Mutating a minibinder against a YjjG family nucleotidase

The target is a noncanonical pyrimidine nucleotidase of the YjjG family, from Carnobacteriaceae.

Target sequence: MTMLKKYKTILFDIDDTLLDFQLAQQTAFKKLLEYFNIPYCSKHYLDYQEINKQLWSQYEQGTLSKSEVLSQRFSLFFKRFNLEIDANHTDVLYRQWLSSGNQLFSDTLHVVQTLAKTHQLAIITNGVHDTQISRLKNNQLYPFFKERIFISDSIGYQKPDIRFFDYVLDALTITDKQSVLIIGDSLQADIYGGNLSQIDTCWITPKHRSYSKNICPTHVISSLSELLQDK

Starting minibinder sequence: EFDFDDEEVEELLEYYKDKANKDNDGFFDIIYDNFYDLYVENDDEESYEDFLEYVYEKYFDDEEDFERFIYVLKRMAR

Modelled complex:
């Protein structure tokens, strides 16, 4: 673990870092369409992903509230089907399905268990408090993080806002930012947030995504298992 | 068919990223991730062709431009 020798505290993102959000999202979306008696196809899924991404991006920019994201994504998506839907009820069902099932990457538990012996571990996530807690509990991760789970919904700021990271550092009583590493898949939320906050970052990118010009990770890995490797 | 060097591919990649992300920051990654899963990790040719047809119909007006886009995605996925 030569890369990690410098650090005392690791701040992990959940989605597409510790848990397979793409799998969880697709599974929940298929159940949602089944509930409304609509056949699944990748075209509907891509349209939903586009809407959901746009709304969460506005949330990250601070121009849209959490409750607006949760209500608007389904109202916008279902317009095409001429269905009268209850957006609040639909959100409750979807998030229950999103929280269910095994979402672990094959290496998540081993890596987290190993690093917990040598580092302080914490969660940093944008999202809905109850949903993120349920996903951690349902996937055997909650015991490793407990009181060190920082969710934008509960804090009132979201990644990449530096006030989110300031809150986290204060809550963990950290005064040396150089001893902290952020690990996440999102260039806009995790890596840019770390750049603004002057915290080192590790970008996890298994599908060989390219950098953005103004967003510079300190480290790049393709899988969590690389955190346990020398070199 | 296309004979772009690495520098030309990088320029085209930035062009398509900027275009896709113009009104929805991060949407290029969603398109790329779906492409990657269907092209690299899946042997379901019908789902892949359906995805390509949909992306073409929704976001492209010119077949050569679309084929160039797919070529760039294939180069990125290597």
């Amino acid at each position: 673990m030569t890369m990690l020798k410098k650090y005392k505290t690791i701040l992990f993102d959940i989605d597409d870092t510790l848990l397979d959000f793409q799998l969880a999202q697709q599974t929940a979306f298929k159940k949602l369409l089944e509930y409304f008696n609509i056949p699944y196809c990748s075209k509907h899924y891509l349209d939903y992903q586009e809407i959901n991404k746009q709304l969460w991006s506005q949330y990250e920019q601070g121009t849209l509230s959490k409750s607006e994201v949760l209500s608007q994504r389904f109202s916008l998506f279902f317009k095409r089907f001429n269905l009268e839907i209850d957006a609040n009820h639909t959100d409750v069902l979807y998030r229950q399905w999103l929280s269910s099932g095994n979402q672990l990457f094959s290496d998540t538990l081993h890596v987290v268990q190993t690093l917990a012996k040598t580092h302080q571990l914490a969660i940093i996530t944008n999202g809905v408090h109850d949903t993120q807690i349920s996903r951690l509990k349902n996937n055997q991760l909650y015991p490793f993080f407990k009181e060190r789970i920082f969710i934008s919904d509960s804090i009132g700021y979201q990644k990449p806002d530096i006030r989110f990271f300031d809150y986290v550092l204060d809550a963990l009583t950290i005064t040396d930012k150089q001893s902290v590493l952020i690990i996440g898949d999102s260039l806009q939320a995790d890596i840019y947030g770390g750049n603004l906050s002057q915290i080192d970052t590790c970008w996890i990118t298994p599908k060989h995504r390219s950098y953005s010009k103004n967003i510079c990770p300190t480290h790049v890995i393709s899988s969590l298992s690389e955190l346990l490797q020398d070199k | 068919e296309f004979d772009f060097d690495d520098e030309e591919v990088e320029e085209l990649l930035e062009y398509y990223k900027d275009k896709a992300n113009k009104d929805n920051d991060g949407f290029f990654d969603i398109i790329y991730d779906n492409f990657y899963d269907l092209y690299v990790e899946n042997d379901d040719e019908e789902s892949y062709e359906d995805f390509l047809e949909y992306v073409y119909e929704k976001y492209f007006d010119d077949e050569e431009d679309f084929e160039r886009f797919i070529y760039v995605l294939k180069r990125m996925a290597r």

All structures and outcomes described here are computed predictions, not laboratory measurements.

The first mutant combines D33K and F51Y. Binder D33 forms a salt bridge with target R209, and binder F51 rests against target L46. The pair is predicted to impair binding severely, and no reliable bound arrangement emerges. Lysine would put a positive charge beside an arginine, and tyrosine a hydroxyl near a nonpolar contact, so either could be responsible.

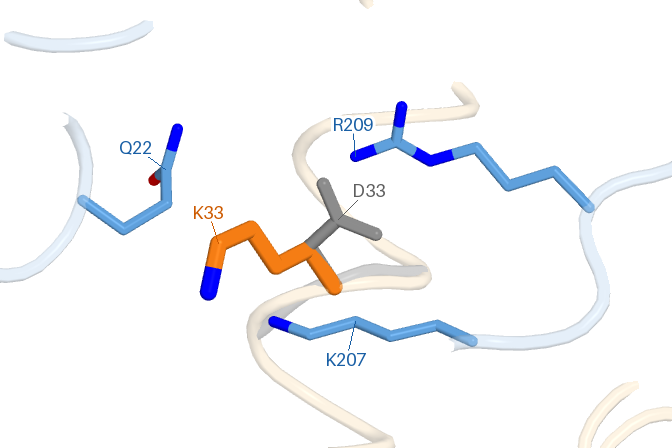
D33K laid onto the earlier design's pose near target Q22, K207 and R209, with the old side chain gray, the new one orange and target residues blue. The close-ups each come from a single predicted structure, whose polar contacts are dashed; only those that persist from model to model count as bonds in the text.

Next, I30E replaces a second-helix isoleucine that lies against target Q49 and K53. Predicted binding is greatly impaired, and the binder cannot be placed with confidence. Although a nearby lysine might seem to invite glutamate, this spot probably needs nonpolar contact with the carbon stems of those polar side chains.

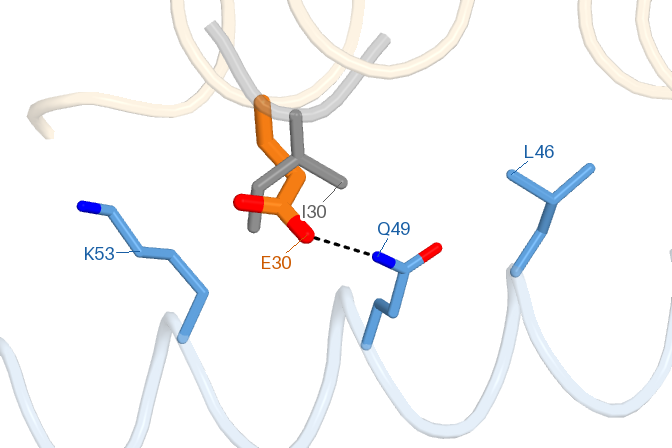
I30E with target L46, Q49 and K53.

D23Q and R78Q alter binder loop residues that only graze target Q54 and H208, respectively. This mutant is predicted to impair binding badly. Its position on the target becomes uncertain, which such faint contacts do not explain.

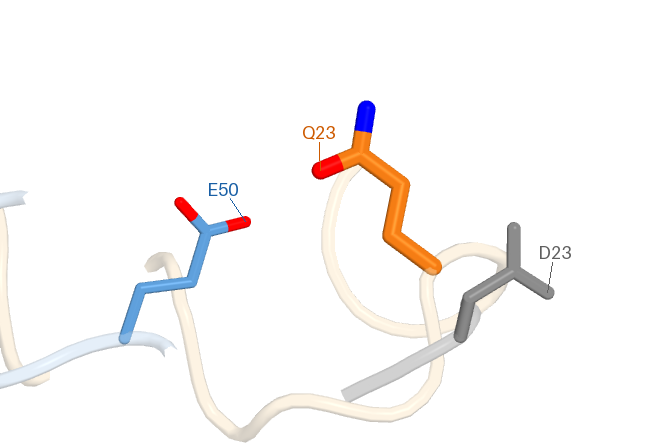
D23Q laid onto the earlier design's pose, with target E50.

K17Q comes with N42K. Binder K17 hydrogen-bonds to target S210 and the backbone of Y211, while binder N42 has no lasting contact. Together they are predicted to improve binding, and both are kept. Q17 merely brushes S210 and K42 finds no regular partner, so the gain is unexplained, though the old hydrogen bonds appear dispensable.

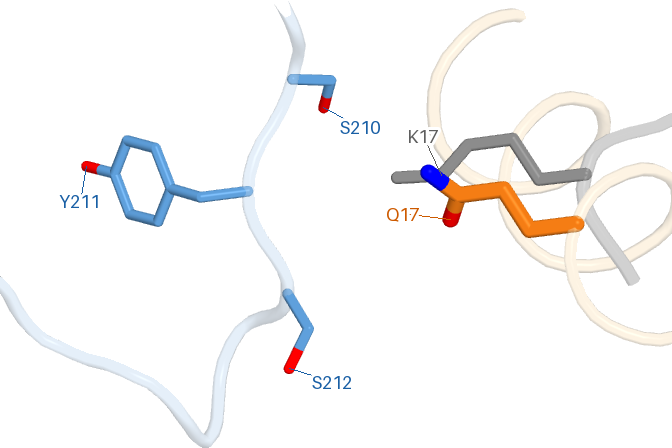
K17Q with target S210, Y211 and S212.

On that background come D23E and S47Q, at binder residues that lightly touch target Q54 and S42, respectively. The prediction is improved binding, and this becomes the best design so far. E23 remains marginal, but Q47 lies against target C41 and makes hydrogen bonds with S42 that involve the backbone of each chain. Binder K42 also gains a hydrogen bond to target Q26, while binder D29 leaves target R209. Glutamine's longer reach may anchor the third helix, though it is not tested alone.

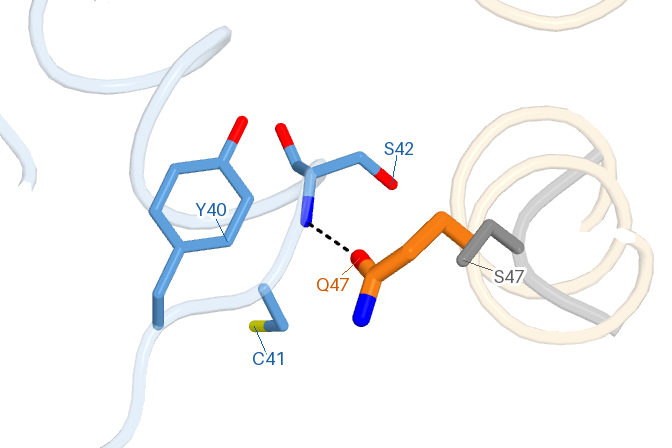
S47Q with target Y40, C41 and S42.

G26Q adds a side chain to a binder loop glycine that just reaches target K53. It is predicted to impair binding. The glutamine meets target Q188, but binder L13 loses target S210. The loop may depend on glycine's small size or backbone freedom.

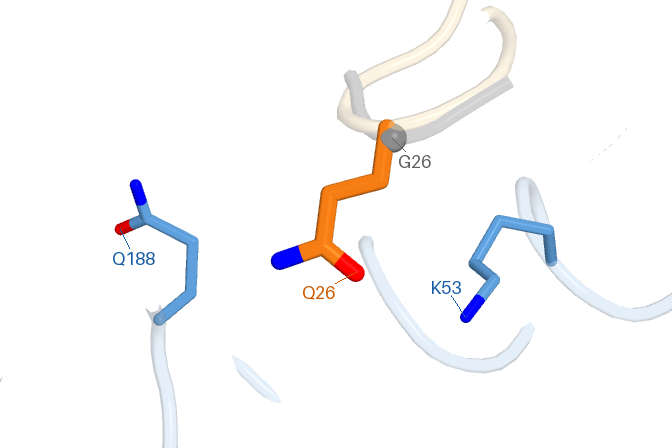
G26Q with target K53 and Q188.

The following mutant pairs Q17L with N24D. Binder Q17 skims target S210, whereas binder N24 hydrogen-bonds to the backbone of target E50 and leans on K53 and Q54. Modelled binding is impaired. L17 is as peripheral as before, D24 retains only a trace of contact with Q54, and binder Y54 and K58 lose their bonds to target D47. Aspartate cannot donate a hydrogen bond as asparagine does, which may contribute.

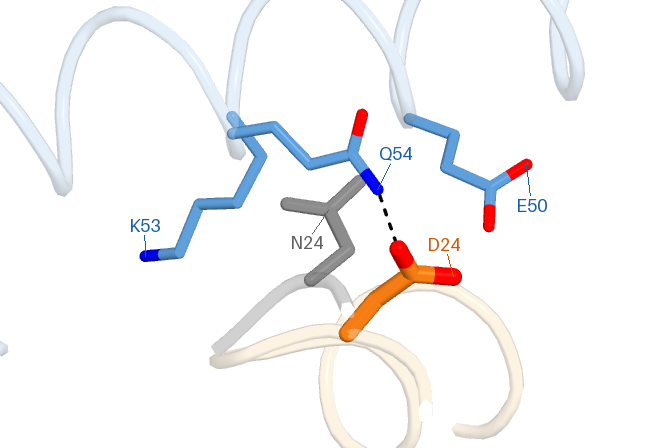
N24D with target E50, K53 and Q54.

I30M puts a longer nonpolar side chain where the binder's isoleucine meets target Q49 and K53. A large impairment of binding is predicted. Methionine keeps both contacts and adds target E50, but binder N24 loses its hydrogen bond and binder L13 slips off target S210. Taken with I30E, this suggests that isoleucine's compact, branched shape matters as well as its nonpolar character.

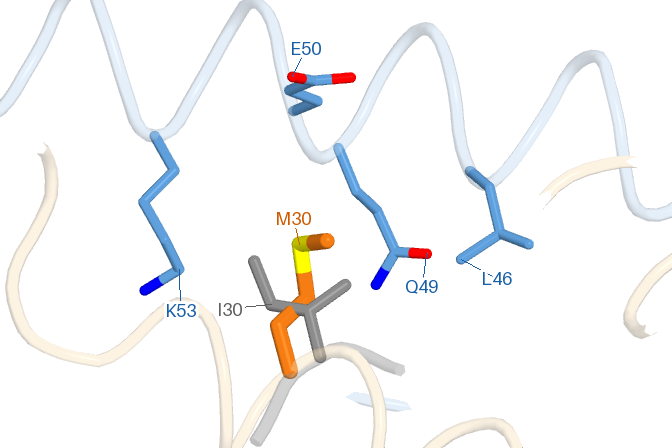
I30M with target L46, Q49, E50 and K53.

In the first helix, L13M changes a leucine that sits against target S210. It is predicted to leave binding essentially unchanged and is not adopted. Methionine makes only a glancing contact with S210, so close packing here probably contributes little.

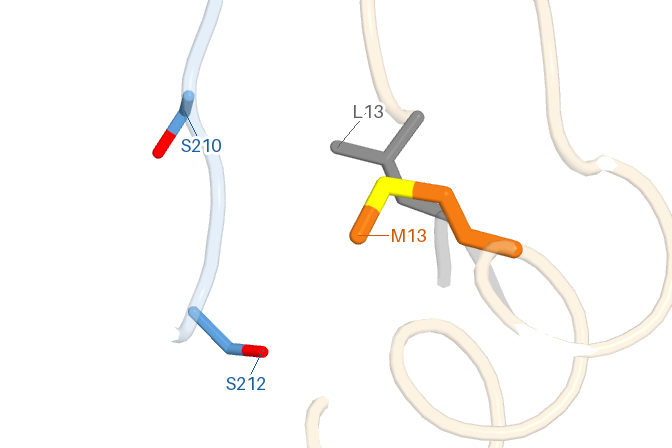
L13M with target S210 and S212.

N34S shortens the binder residue that hydrogen-bonds to target Q49. Binding is predicted to be strongly impaired. Serine holds no consistent contact, and the hydrogen bonds from binder K42 to target Q26 and from binder Q47 to target S42 disappear too. Serine is probably too short to bridge the gap, loosening the neighbouring contacts.

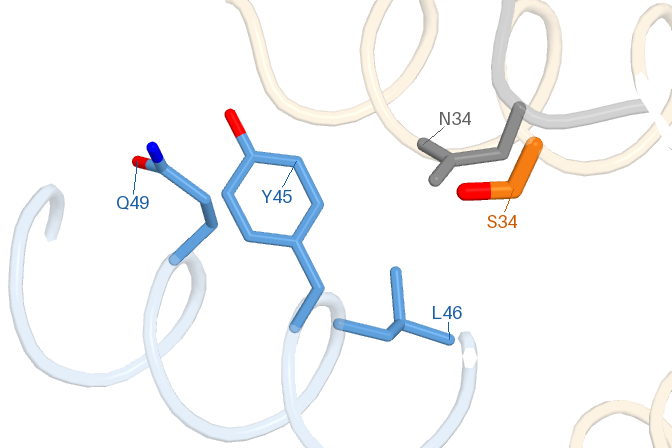
N34S with target Y45, L46 and Q49.

With F51S, the binder gives up a ring that covers target L46, at a residue whose backbone hydrogen-bonds to target S42. This is predicted to impair binding drastically, leaving no dependable model of the complex. A small polar side chain likely leaves the greasy surface of L46 uncovered.

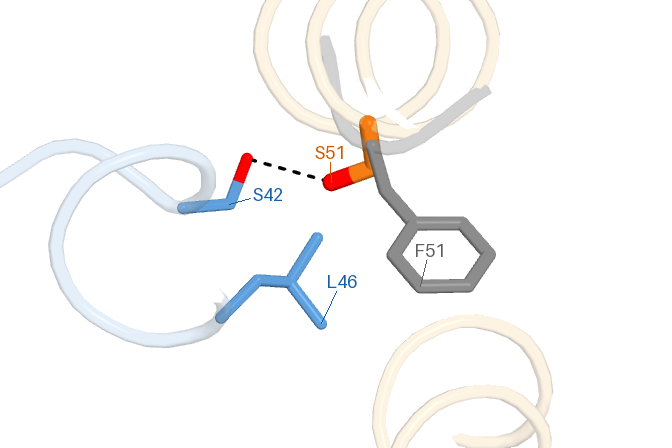
F51S with target S42 and L46.

Another mutant combines N34S with Y54H. Binder N34 bonds to target Q49, and binder Y54 stretches across target K43, L46 and D47, hydrogen-bonding to D47. The pair is predicted to impair binding, though less than N34S alone. S34 only brushes L46 and Q49, while H54 keeps K43 and D47 but misses L46. The contacts do not explain why adding histidine softens the loss.

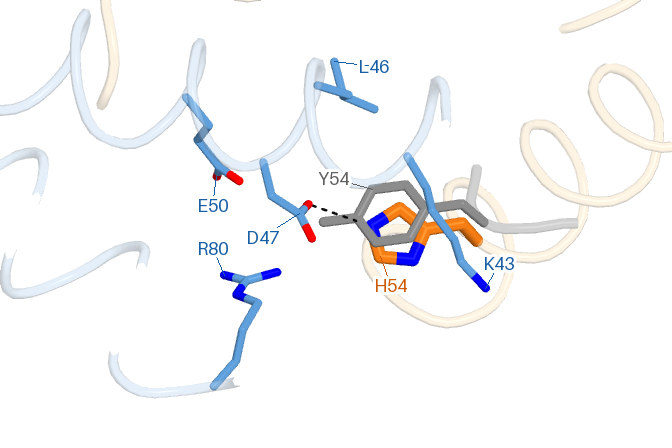
Y54H with target K43, L46, D47, E50 and R80.

N34R and L38H change the binder's hydrogen-bond partner for target Q49 and a leucine in faint contact with target S42. The predicted result is sharply impaired binding. R34 still bonds to Q49 and reaches target Y45, while H38 has no stable partner. Contacts shift around target K207 and R209, and binder K42 loses target Q26. Arginine's bulk may displace the helix, but histidine could also be at fault.

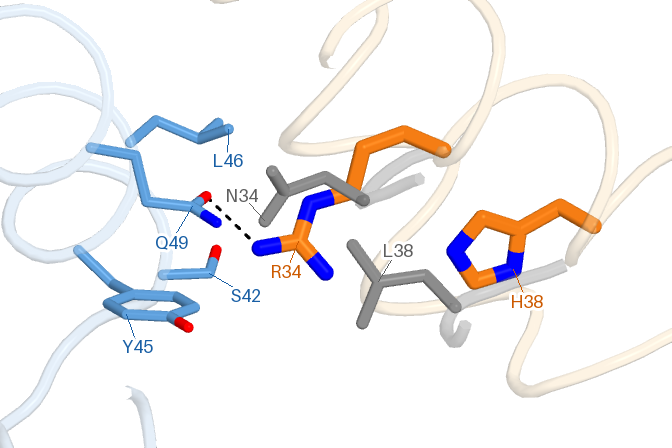
N34R and L38H with target S42, Y45, L46 and Q49.

F51L swaps the binder's ring over target L46 for a smaller nonpolar group. It is predicted to improve binding and joins the best design so far. Leucine keeps the L46 contact, though the backbone hydrogen bond to target S42 goes. Binder E57 gains a salt bridge to target K43 and binder K58 settles against target E50, while some contacts with target K207 and S210 fade. Leucine probably supplies the nonpolar cover that serine lacks while letting the third helix sit more snugly.

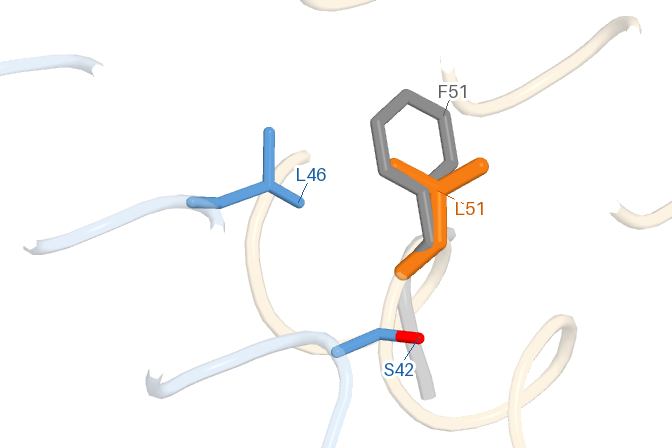
F51L with target S42 and L46.

E57Q and K58H replace the binder residues that form salt bridges with target K43 and E50, respectively. The combination is predicted to impair binding. Neither new residue stays in touch with the target, and gains elsewhere, such as binder F27 meeting target L46, do not compensate. Charge pairing likely helps here, although the two bridges are not tested separately.

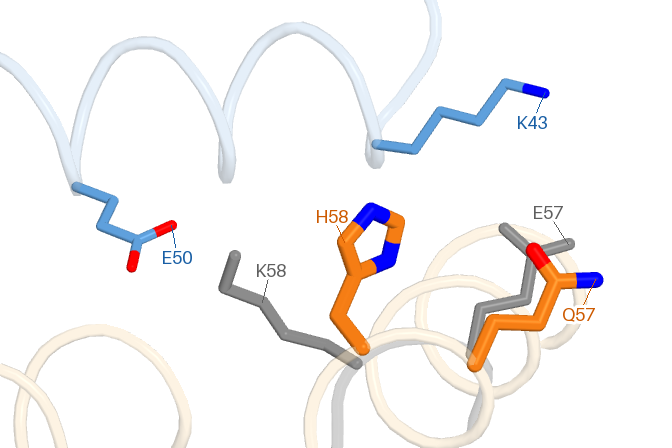
E57Q and K58H with target K43 and E50.

N24D is now tried alone, at the binder asparagine that bonds to the backbone of target E50 and contacts K53 and Q54. Predicted binding is impaired. Aspartate forms a salt bridge with target K53 and a hydrogen bond to target S57, but the backbone bond is gone, as is the bridge from binder E57 to target K43. The new partners apparently cannot replace a hydrogen-bond donor.

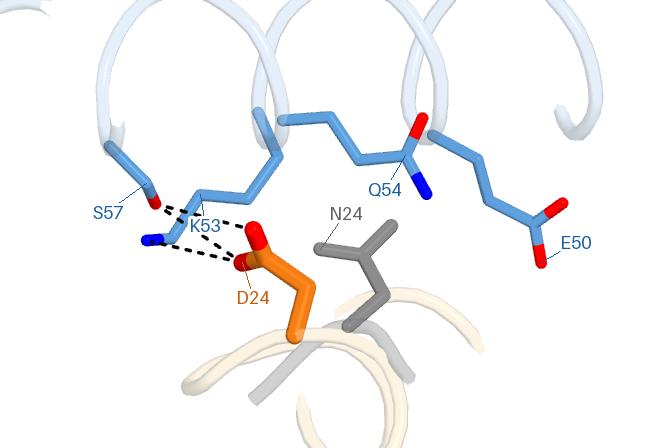
N24D with target E50, K53, Q54 and S57.

N24F changes that same asparagine, alongside D50E at a binder residue that skirts target C41, S42 and K43. These mutations are predicted to impair binding. Binder E50 stays peripheral, and F24 lies across target E50, K53 and Q54 without the backbone hydrogen bond. As with aspartate, the missing donor is a plausible cause, though D50E may contribute.

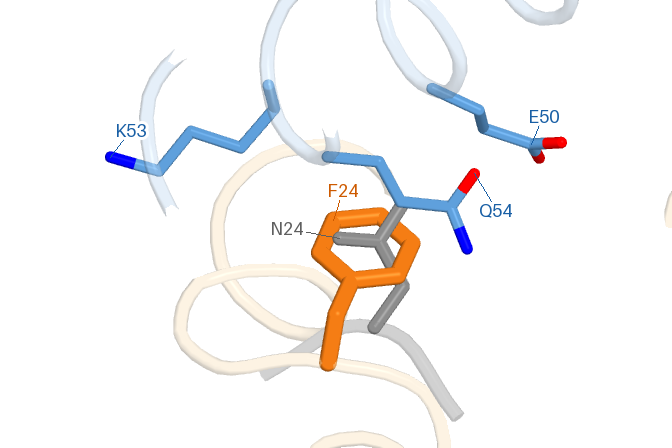
N24F with target E50, K53 and Q54.

The best design overall carries K17Q, D23E, N42K, S47Q and F51L. It is predicted to bind far better than the starting design, with a confidently modelled interface.

Final sequence: EFDFDDEEVEELLEYYQDKANKENDGFFDIIYDNFYDLYVEKDDEEQYEDLLEYVYEKYFDDEEDFERFIYVLKRMAR

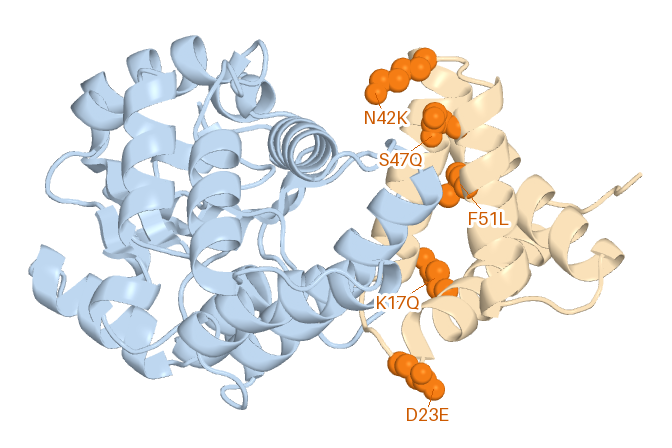
The final complex, with the target pale blue, the binder pale orange and side chains that differ from the start as orange spheres.

The predictions favor a binder that covers the target helix running from K43 to Q54 with closely fitted side chains. Binder position 30 prefers isoleucine against target Q49 and K53, and position 51 a nonpolar residue, best of those tried leucine, against target L46, which binder Y54 also covers. Asparagine is favored at binder 24 for the backbone of target E50, and at binder 34 for target Q49. Glycine is preferred to glutamine at binder 26.

Around this core, the predictions support glutamine at binder 47 beside target C41 and S42, and complementary charges: binder D33 with target R209, binder E57 with target K43, and binder K58 with target E50. That evidence is less direct, since these positions change only in pairs. Contacts from the first helix to target S210 seem optional. The changes to avoid are a charged or longer side chain at binder 30, serine at 34 or 51, and loss of the donor at 24, even when the replacement makes new contacts.